User: The target is a DUF4398 domain-containing protein from Pseudomonas: MNIQRITSRARFSVGTLVIAAALSACAGAPIPDQQVSLSKDVVNRAVSAEAPQYAPLEMQAAQDKMFLIERALGEKNYPQARLLAEQIEVDANLAERKARTLK

The starting nanobody, numbered sequentially along its chain, is: EVQLVESGGGLVQPGGSLRLSCTTSTSLSNVLYVGWYRQAPGKQRELVASILKNGRTNYADSMKGRFTISRDNARNTVFLEMNNLTTEDTAVYYCNAWVRLRSGLILDYWGQGTQVTVSS

In silico complex, binder last:
């Protein structure tokens, strides 16, 4: 009578942990729509401030990441797309500030 | 994919004029910025002139008064009118355009370049 109870607890516990870990990994990252939209707005602002002329290195860095963001979204790699969007915001905000200062 | 086609280069005598064209495969309403750049042999690429979607222009100091950049939205073309040319203006001229795509991404594109040669 005691063997079945011990066996059921061990197997149930192991199976539950494996299933829970797998489900947690699958449910991890939302689509980063807001960050991606903001990154596009920041790049647009930088271009409108003539940053391609005054901050070409920062604009190139932002553009390289905009190309990579398209790939990351297509691969459904949403953590990477979010990271790229945040990095674009840094590059494009710097580019805009440099362009406004150097005019 | 957006394509840029430069035209209007060639051989011209000192004091002459040329009009370069950069025609885009997309409506200019999607083109936020166009810059004309040039590169002479052994030199770094340099900005000549730029124009924003709203028509605001900027010129490199050495080009002021000789060059004019303009947009023609009906023809999807940005022009560079170059006057009073000297041998120092001999270079390959490239257009660069920053374009908003349908996805909302903003990418830049380059033409293949057009040769301008100023020689007697």

All structures and binding effects here are computed predictions, not measurements.

True or false: L105F is predicted to favor binding relative to the starting design.

Advisor: True. In the binder's CDR3, Leu105 rests against target Met66 and Glu70. The larger Phe105 keeps both and reaches target Val36, Lys40, Ile69 and Leu73. Covering more helical surface probably helps in this setting. This mutant becomes the current lead.

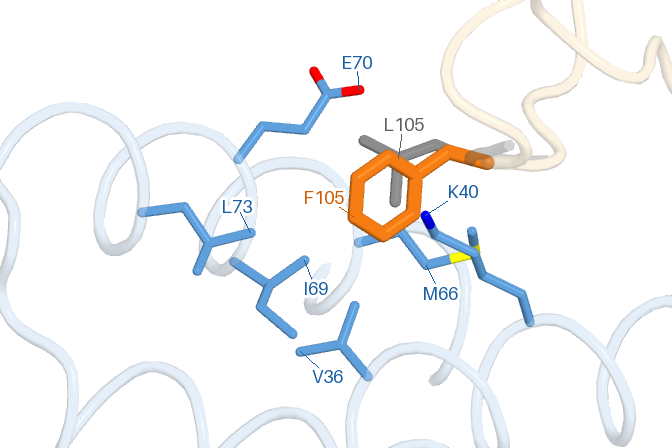
L105F, with the old side chain gray, the new one orange, and target Val36, Lys40, Met66, Ile69, Glu70 and Leu73 blue. Dashes in these pictures mark polar contacts in a single prediction; the text goes by what most predictions agree on, which may be fewer bonds.

User: Does L52F with D108T give better affinity than the current lead has?

Advisor: No, predicted affinity is far poorer. In CDR2, Phe52 lies against target Glu50 and Gln53, where leucine meets Ser48 and Glu50. In CDR3, Thr108 bonds to target Gln63 through its backbone instead of its side chain. Binder Arg56 gains a salt bridge to target Glu50, but that does not compensate. Either swap could be responsible.

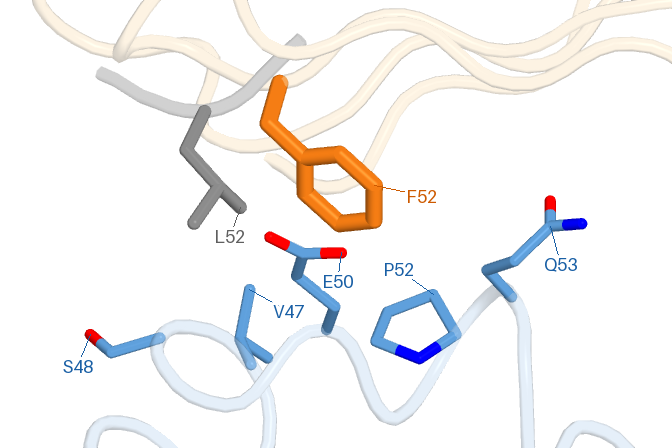
L52F beside target Ser48, Glu50 and Gln53.

User: Classify the effect of L32A on binding as increased, decreased or unchanged.

Advisor: Decreased, in the prediction. Leu32 in CDR1 leans on target Val47, which alanine hardly reaches, and binder Ile106 also loses target Val43. A methyl group seems too short to cover this hydrophobic spot.

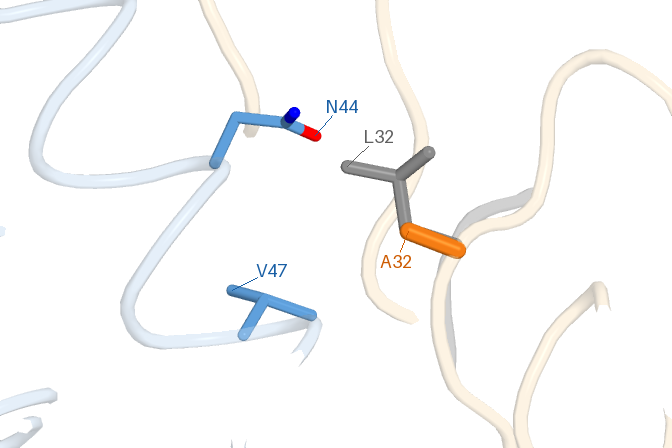
L32A beside target Asn44 and Val47.

User: If the S50Y mutant were made, would it lose grip on the target?

Advisor: Yes, its grip is expected to loosen greatly. Ser50 in CDR2 hydrogen-bonds to target Gln53. Tyrosine touches that residue but bonds to target Glu50 instead, while binder Arg56 gains a salt bridge there. Despite the added contacts, the ring may be too bulky for this polar site.

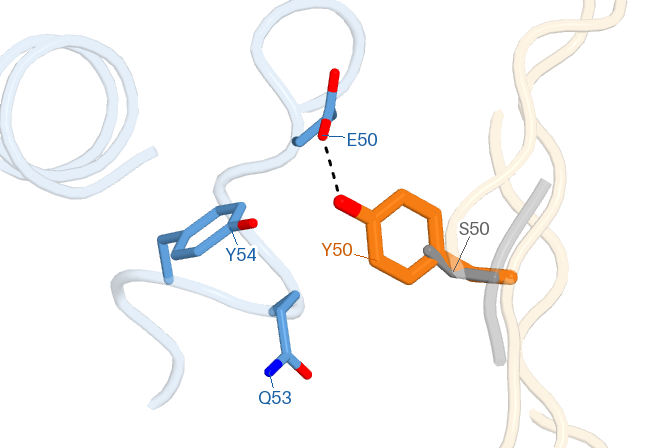
S50Y beside target Glu50, Gln53 and Tyr54.

User: True or false: relative to the current lead, D108N would favor binding.

Advisor: True, as modelled. Binder Asn108 keeps aspartate's hydrogen bond and packing with target Gln63 and adds a backbone bond. Binder Arg56 also pairs with target Glu50. A neutral amide, able to donate and accept hydrogen bonds, may suit the glutamine better. The swap is carried forward.

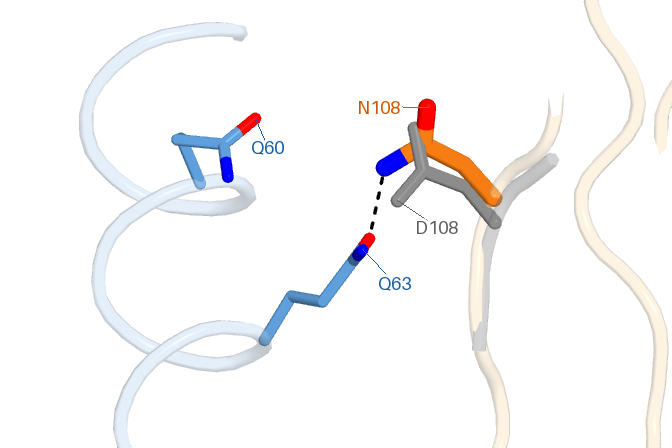
D108N beside target Gln60 and Gln63.

User: Does R56K improve on the current lead's affinity?

Advisor: No, computed affinity is about equal. Either CDR2 side chain forms a salt bridge with target Glu50 and sits near the like charge of target Lys103. Lysine adds packing against that glutamate, but other binder residues lose contacts with target Ser48, Glu50 and Met66. The current lead keeps Arg56.

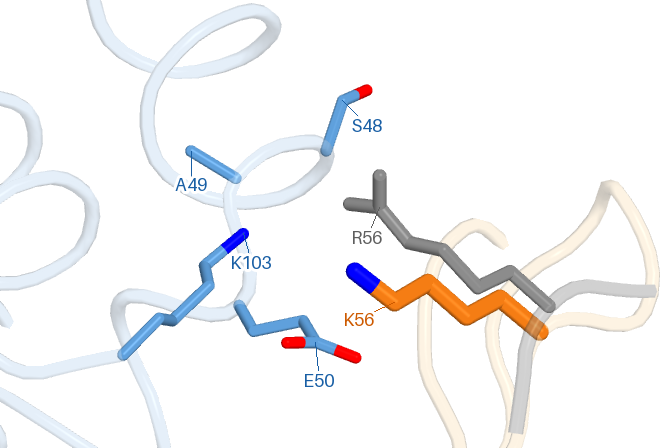
R56K beside target Glu50 and Lys103.

User: Is binding increased, decreased or unchanged by W98Y with I106S?

Advisor: Sharply decreased, by prediction. In CDR3, Trp98 spans target Val47, Pro52, Met59 and Gln63, and tyrosine misses the last. Binder Ser106 trades isoleucine's packing on target Val43 and Asn44 for a hydrogen bond to Asn44. Binder Arg100 and Asn108 each lose a hydrogen bond, though new contacts form elsewhere. Reduced nonpolar coverage is a plausible cause, but this mutant cannot separate the swaps.

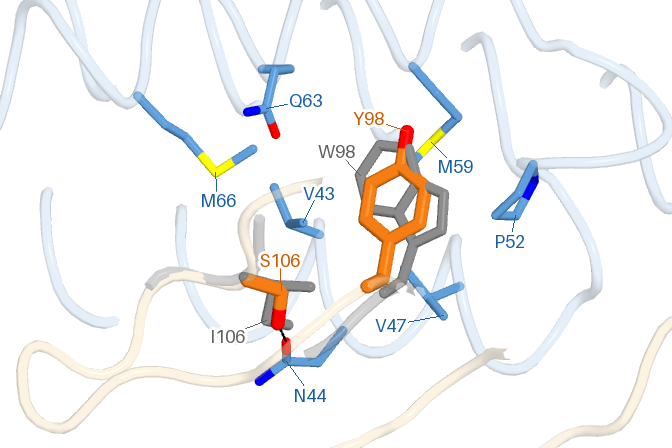
W98Y and I106S among target Val43, Asn44, Val47, Pro52, Met59 and Gln63.

User: Would an N58S mutant lose grip?

Advisor: No, its modelled grip tightens. Asn58 in CDR2 hydrogen-bonds to target Glu50 and Tyr54 and rests on Gln53, whereas serine only grazes Glu50 and Gln53. Binder Arg56 loses its salt bridge too, so the contacts do not explain the gain. N58S joins the current lead.

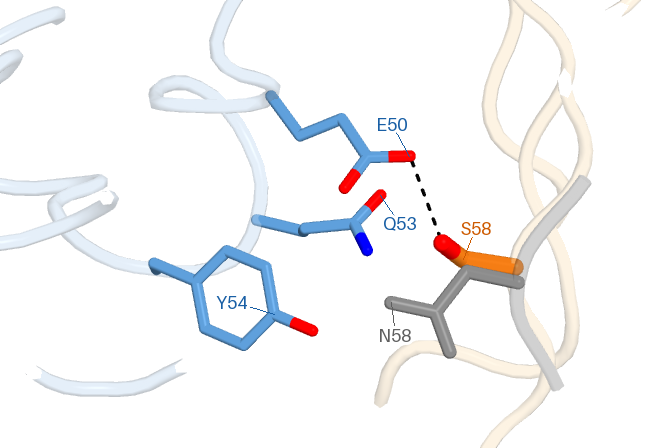
N58S beside target Glu50, Gln53 and Tyr54.

User: True or false: Y33I would favor binding.

Advisor: False; it is predicted to disfavor binding strongly. Tyr33 in CDR1 covers target Val47 and Pro52 and hydrogen-bonds to Gln53. Isoleucine retains only the valine contact, suggesting that hydrophobicity cannot replace the ring's reach and hydroxyl.

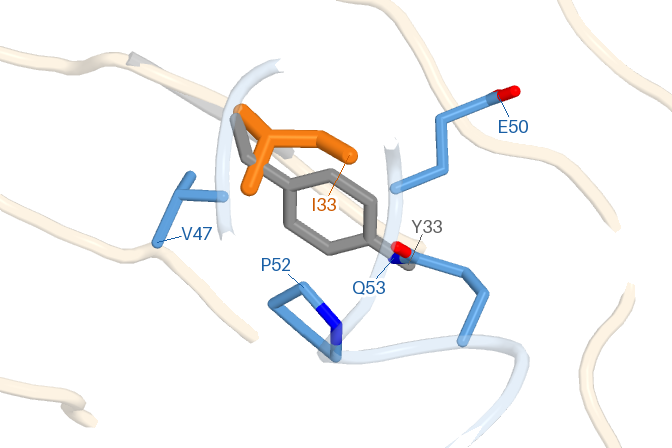
Y33I beside target Val47, Pro52 and Gln53.

User: Does L32R with L52R give better affinity?

Advisor: No, much poorer affinity is expected. Binder Arg32 gives up leucine's contact with target Val47 for hydrogen bonds to Asn44 and Ser48. Binder Arg52 still meets target Ser48 and Glu50, adding a bond to the serine's backbone. Meanwhile, binder Tyr33 loses its bond to target Gln53, and Phe105 leaves target Leu73. The new polar contacts apparently cannot repay what the pair disturbs.

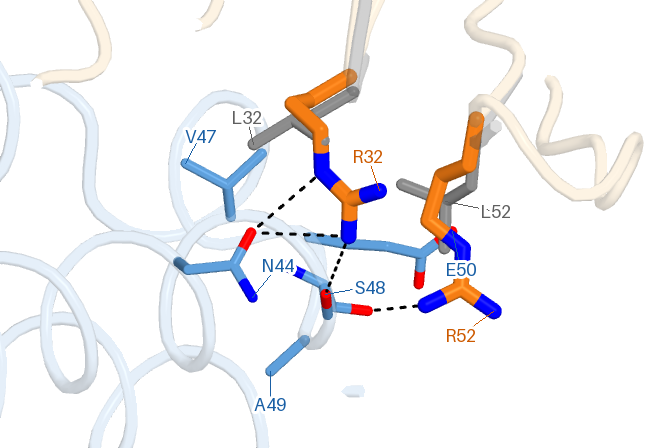
L32R and L52R among target Asn44, Val47, Ser48 and Glu50.

User: How would you classify the effect of S58H on binding?

Advisor: Predicted binding decreases. Like serine, binder His58 only brushes target Glu50 and Gln53, with an added faint touch on Tyr54. It may bring bulk without a useful interaction, though the contacts say little.

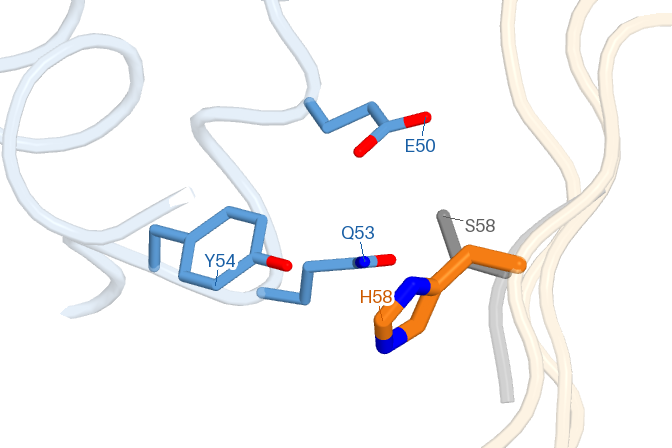
S58H beside target Glu50, Gln53 and Tyr54.

User: Would S58A loosen the binder's grip?

Advisor: Yes, the computed grip loosens. Binder Ala58 skims target Glu50 and Gln53 just as serine does, so the contacts offer no explanation. With asparagine and histidine also faring worse, this position may prefer something both small and polar. Ser58 stays.

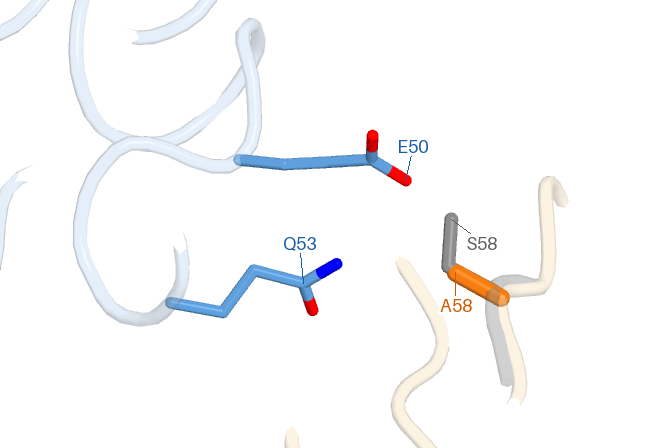
S58A beside target Glu50 and Gln53.

User: True or false: R56K with L107G would favor binding over the current lead.

Advisor: True, in the prediction. Binder Lys56 makes a salt bridge to target Glu50 that Arg56 lacks here, while staying near target Lys103. In CDR3, Gly107 gives up most of leucine's contact with target Gln63 and Met66. Binder Tyr33 gains packing on target Gln53, and binder Ser103 bonds to target Glu70. Glycine might let the loop resettle, but R56K's neutral result comes from a different background, so neither swap earns sole credit. Both are kept.

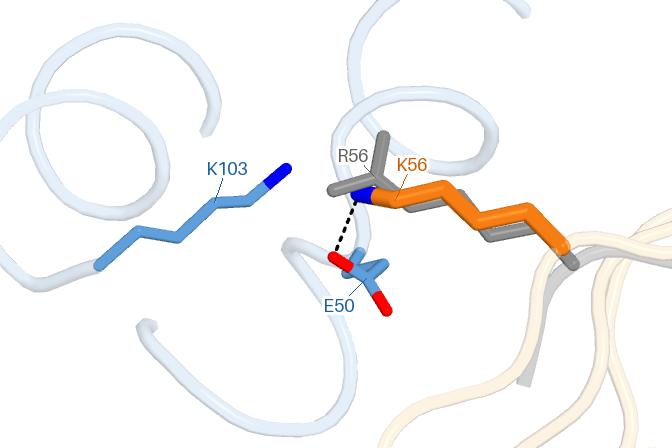
R56K beside target Glu50 and Lys103.

User: Does I106S alone give better affinity?

Advisor: No, modelled affinity is poorer. Binder Ile106 sits against target Val43 and Asn44, while serine offers only a hydrogen bond to Asn44. This stretch of helix seems to reward nonpolar cover more than an extra bond.

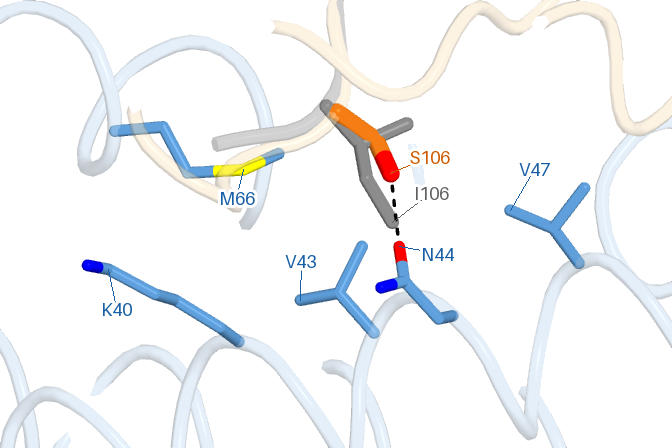
I106S beside target Val43, Asn44 and Val47.

User: Classify binding with Y33F and S50T together: increased, decreased or unchanged?

Advisor: Decreased, as computed. Binder Phe33 still covers target Val47, Pro52 and Gln53 but has no hydroxyl to bond with the glutamine. Binder Thr50 preserves serine's bond to it. Binder Leu52 also loses target Ser48, and Ser58 loses a bond it now makes to target Glu50 in the current lead. The missing hydroxyl or threonine's extra methyl could each contribute.

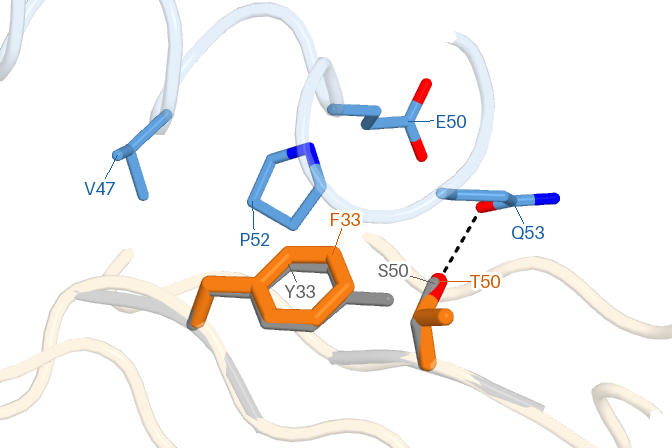
Y33F and S50T among target Val47, Glu50, Pro52 and Gln53.

User: If the F105L mutant were made, would it lose grip?

Advisor: No, its predicted grip stays about the same. Binder Leu105 keeps target Met66 and Glu70 and trades Val36, Lys40 and Ile69 for Phe67. Binder Asn108 gains a bond to target Gln60 but loses its backbone bond to Gln63, and binder Ser103 loses its bond to target Glu70. The ring's earlier advantage seems to depend on the surrounding sequence. Phe105 stays.

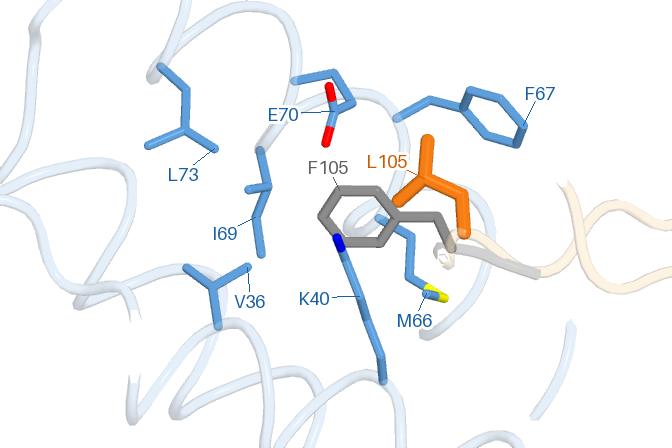
F105L among target Val36, Lys40, Met66, Phe67, Ile69 and Glu70.

User: True or false: S103G with I106L would favor binding.

Advisor: False; binding is expected to be essentially unaffected. In CDR3, Gly103 keeps the backbone bond to target Lys40 but loses serine's bond to Glu70. Binder Leu106 retains target Val43 and Asn44 and adds Val47, while binder Tyr33 loses packing on target Gln53. Gains and losses may cancel, and the current lead stands.

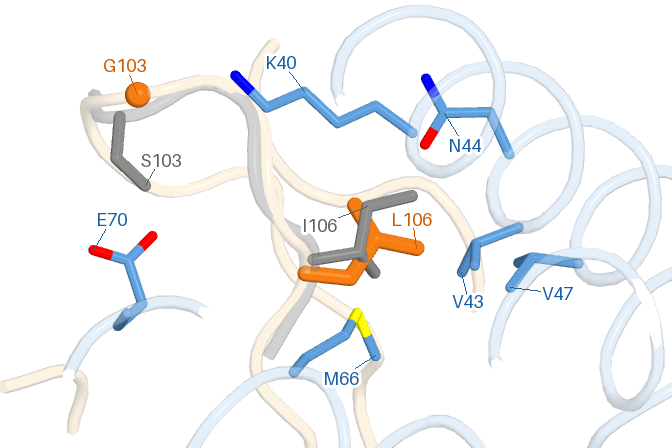
S103G and I106L among target Lys40, Val43, Asn44, Val47 and Glu70.

User: Does L52G give better affinity than the current lead has?

Advisor: No, predicted affinity is far poorer. Binder Leu52 lies against target Ser48 and Glu50, whereas glycine makes no lasting contact. Binder Tyr33 also lets go of target Gln53, and Ser58 loses its bond to target Glu50. Leucine probably both covers the target and steadies its neighbors.

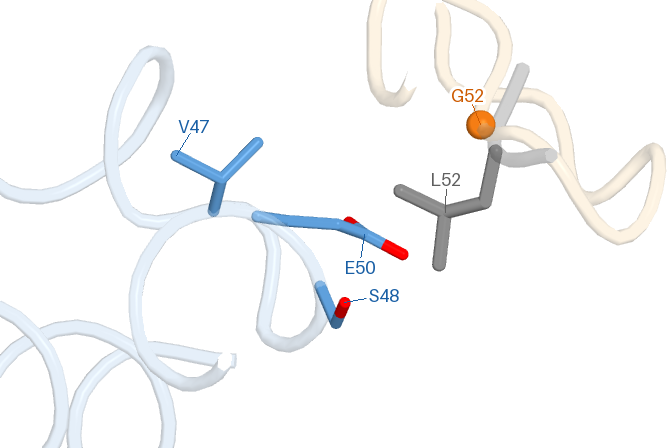
L52G beside target Val47, Ser48 and Glu50.

User: Which design is best overall?

Advisor: The current lead, carrying R56K, N58S, L105F, L107G and D108N, is predicted to bind far better than the start, with a confidently modelled interface. Its sequence is: EVQLVESGGGLVQPGGSLRLSCTTSTSLSNVLYVGWYRQAPGKQRELVASILKNGKTSYADSMKGRFTISRDNARNTVFLEMNNLTTEDTAVYYCNAWVRLRSGFIGNYWGQGTQVTVSS

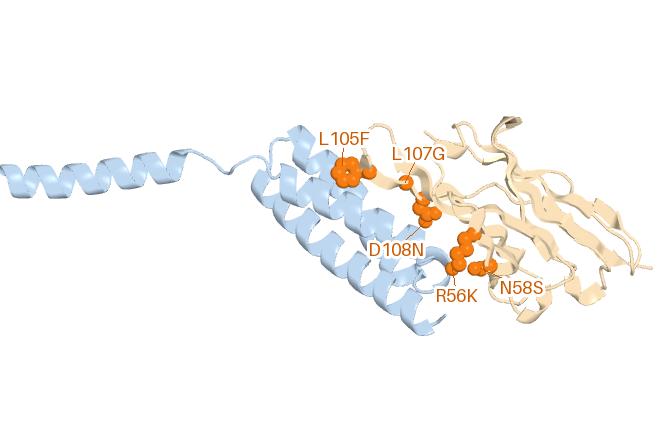
The final complex, with the target pale blue, the binder pale orange, and side chains that differ from the start as orange spheres.

User: What does this target want from a binder?

Advisor: The predictions favor broad hydrophobic cover: binder Leu32 on target Val47, aromatic Tyr33 and Trp98 over target Val47 and Pro52, and isoleucine or perhaps leucine at binder position 106 against target Val43. Binder position 105 accepts phenylalanine or leucine near target Met66 in the final background, while position 52 does best with leucine against target Ser48 and Glu50.

Around that core, they favor compact polar contacts: binder Ser50 and the Tyr33 hydroxyl with target Gln53, neutral Asn108 with target Gln63, and small Ser58 near target Glu50. Binder Lys56, bridging to that glutamate, is favored together with Gly107.

They disfavor shrinking binder positions 32, 33, 52 or 106, placing rings at 50 or 58, and putting arginines at both 32 and 52. Extra hydrogen bonds are not expected to make up for lost packing on target Val43 and Val47.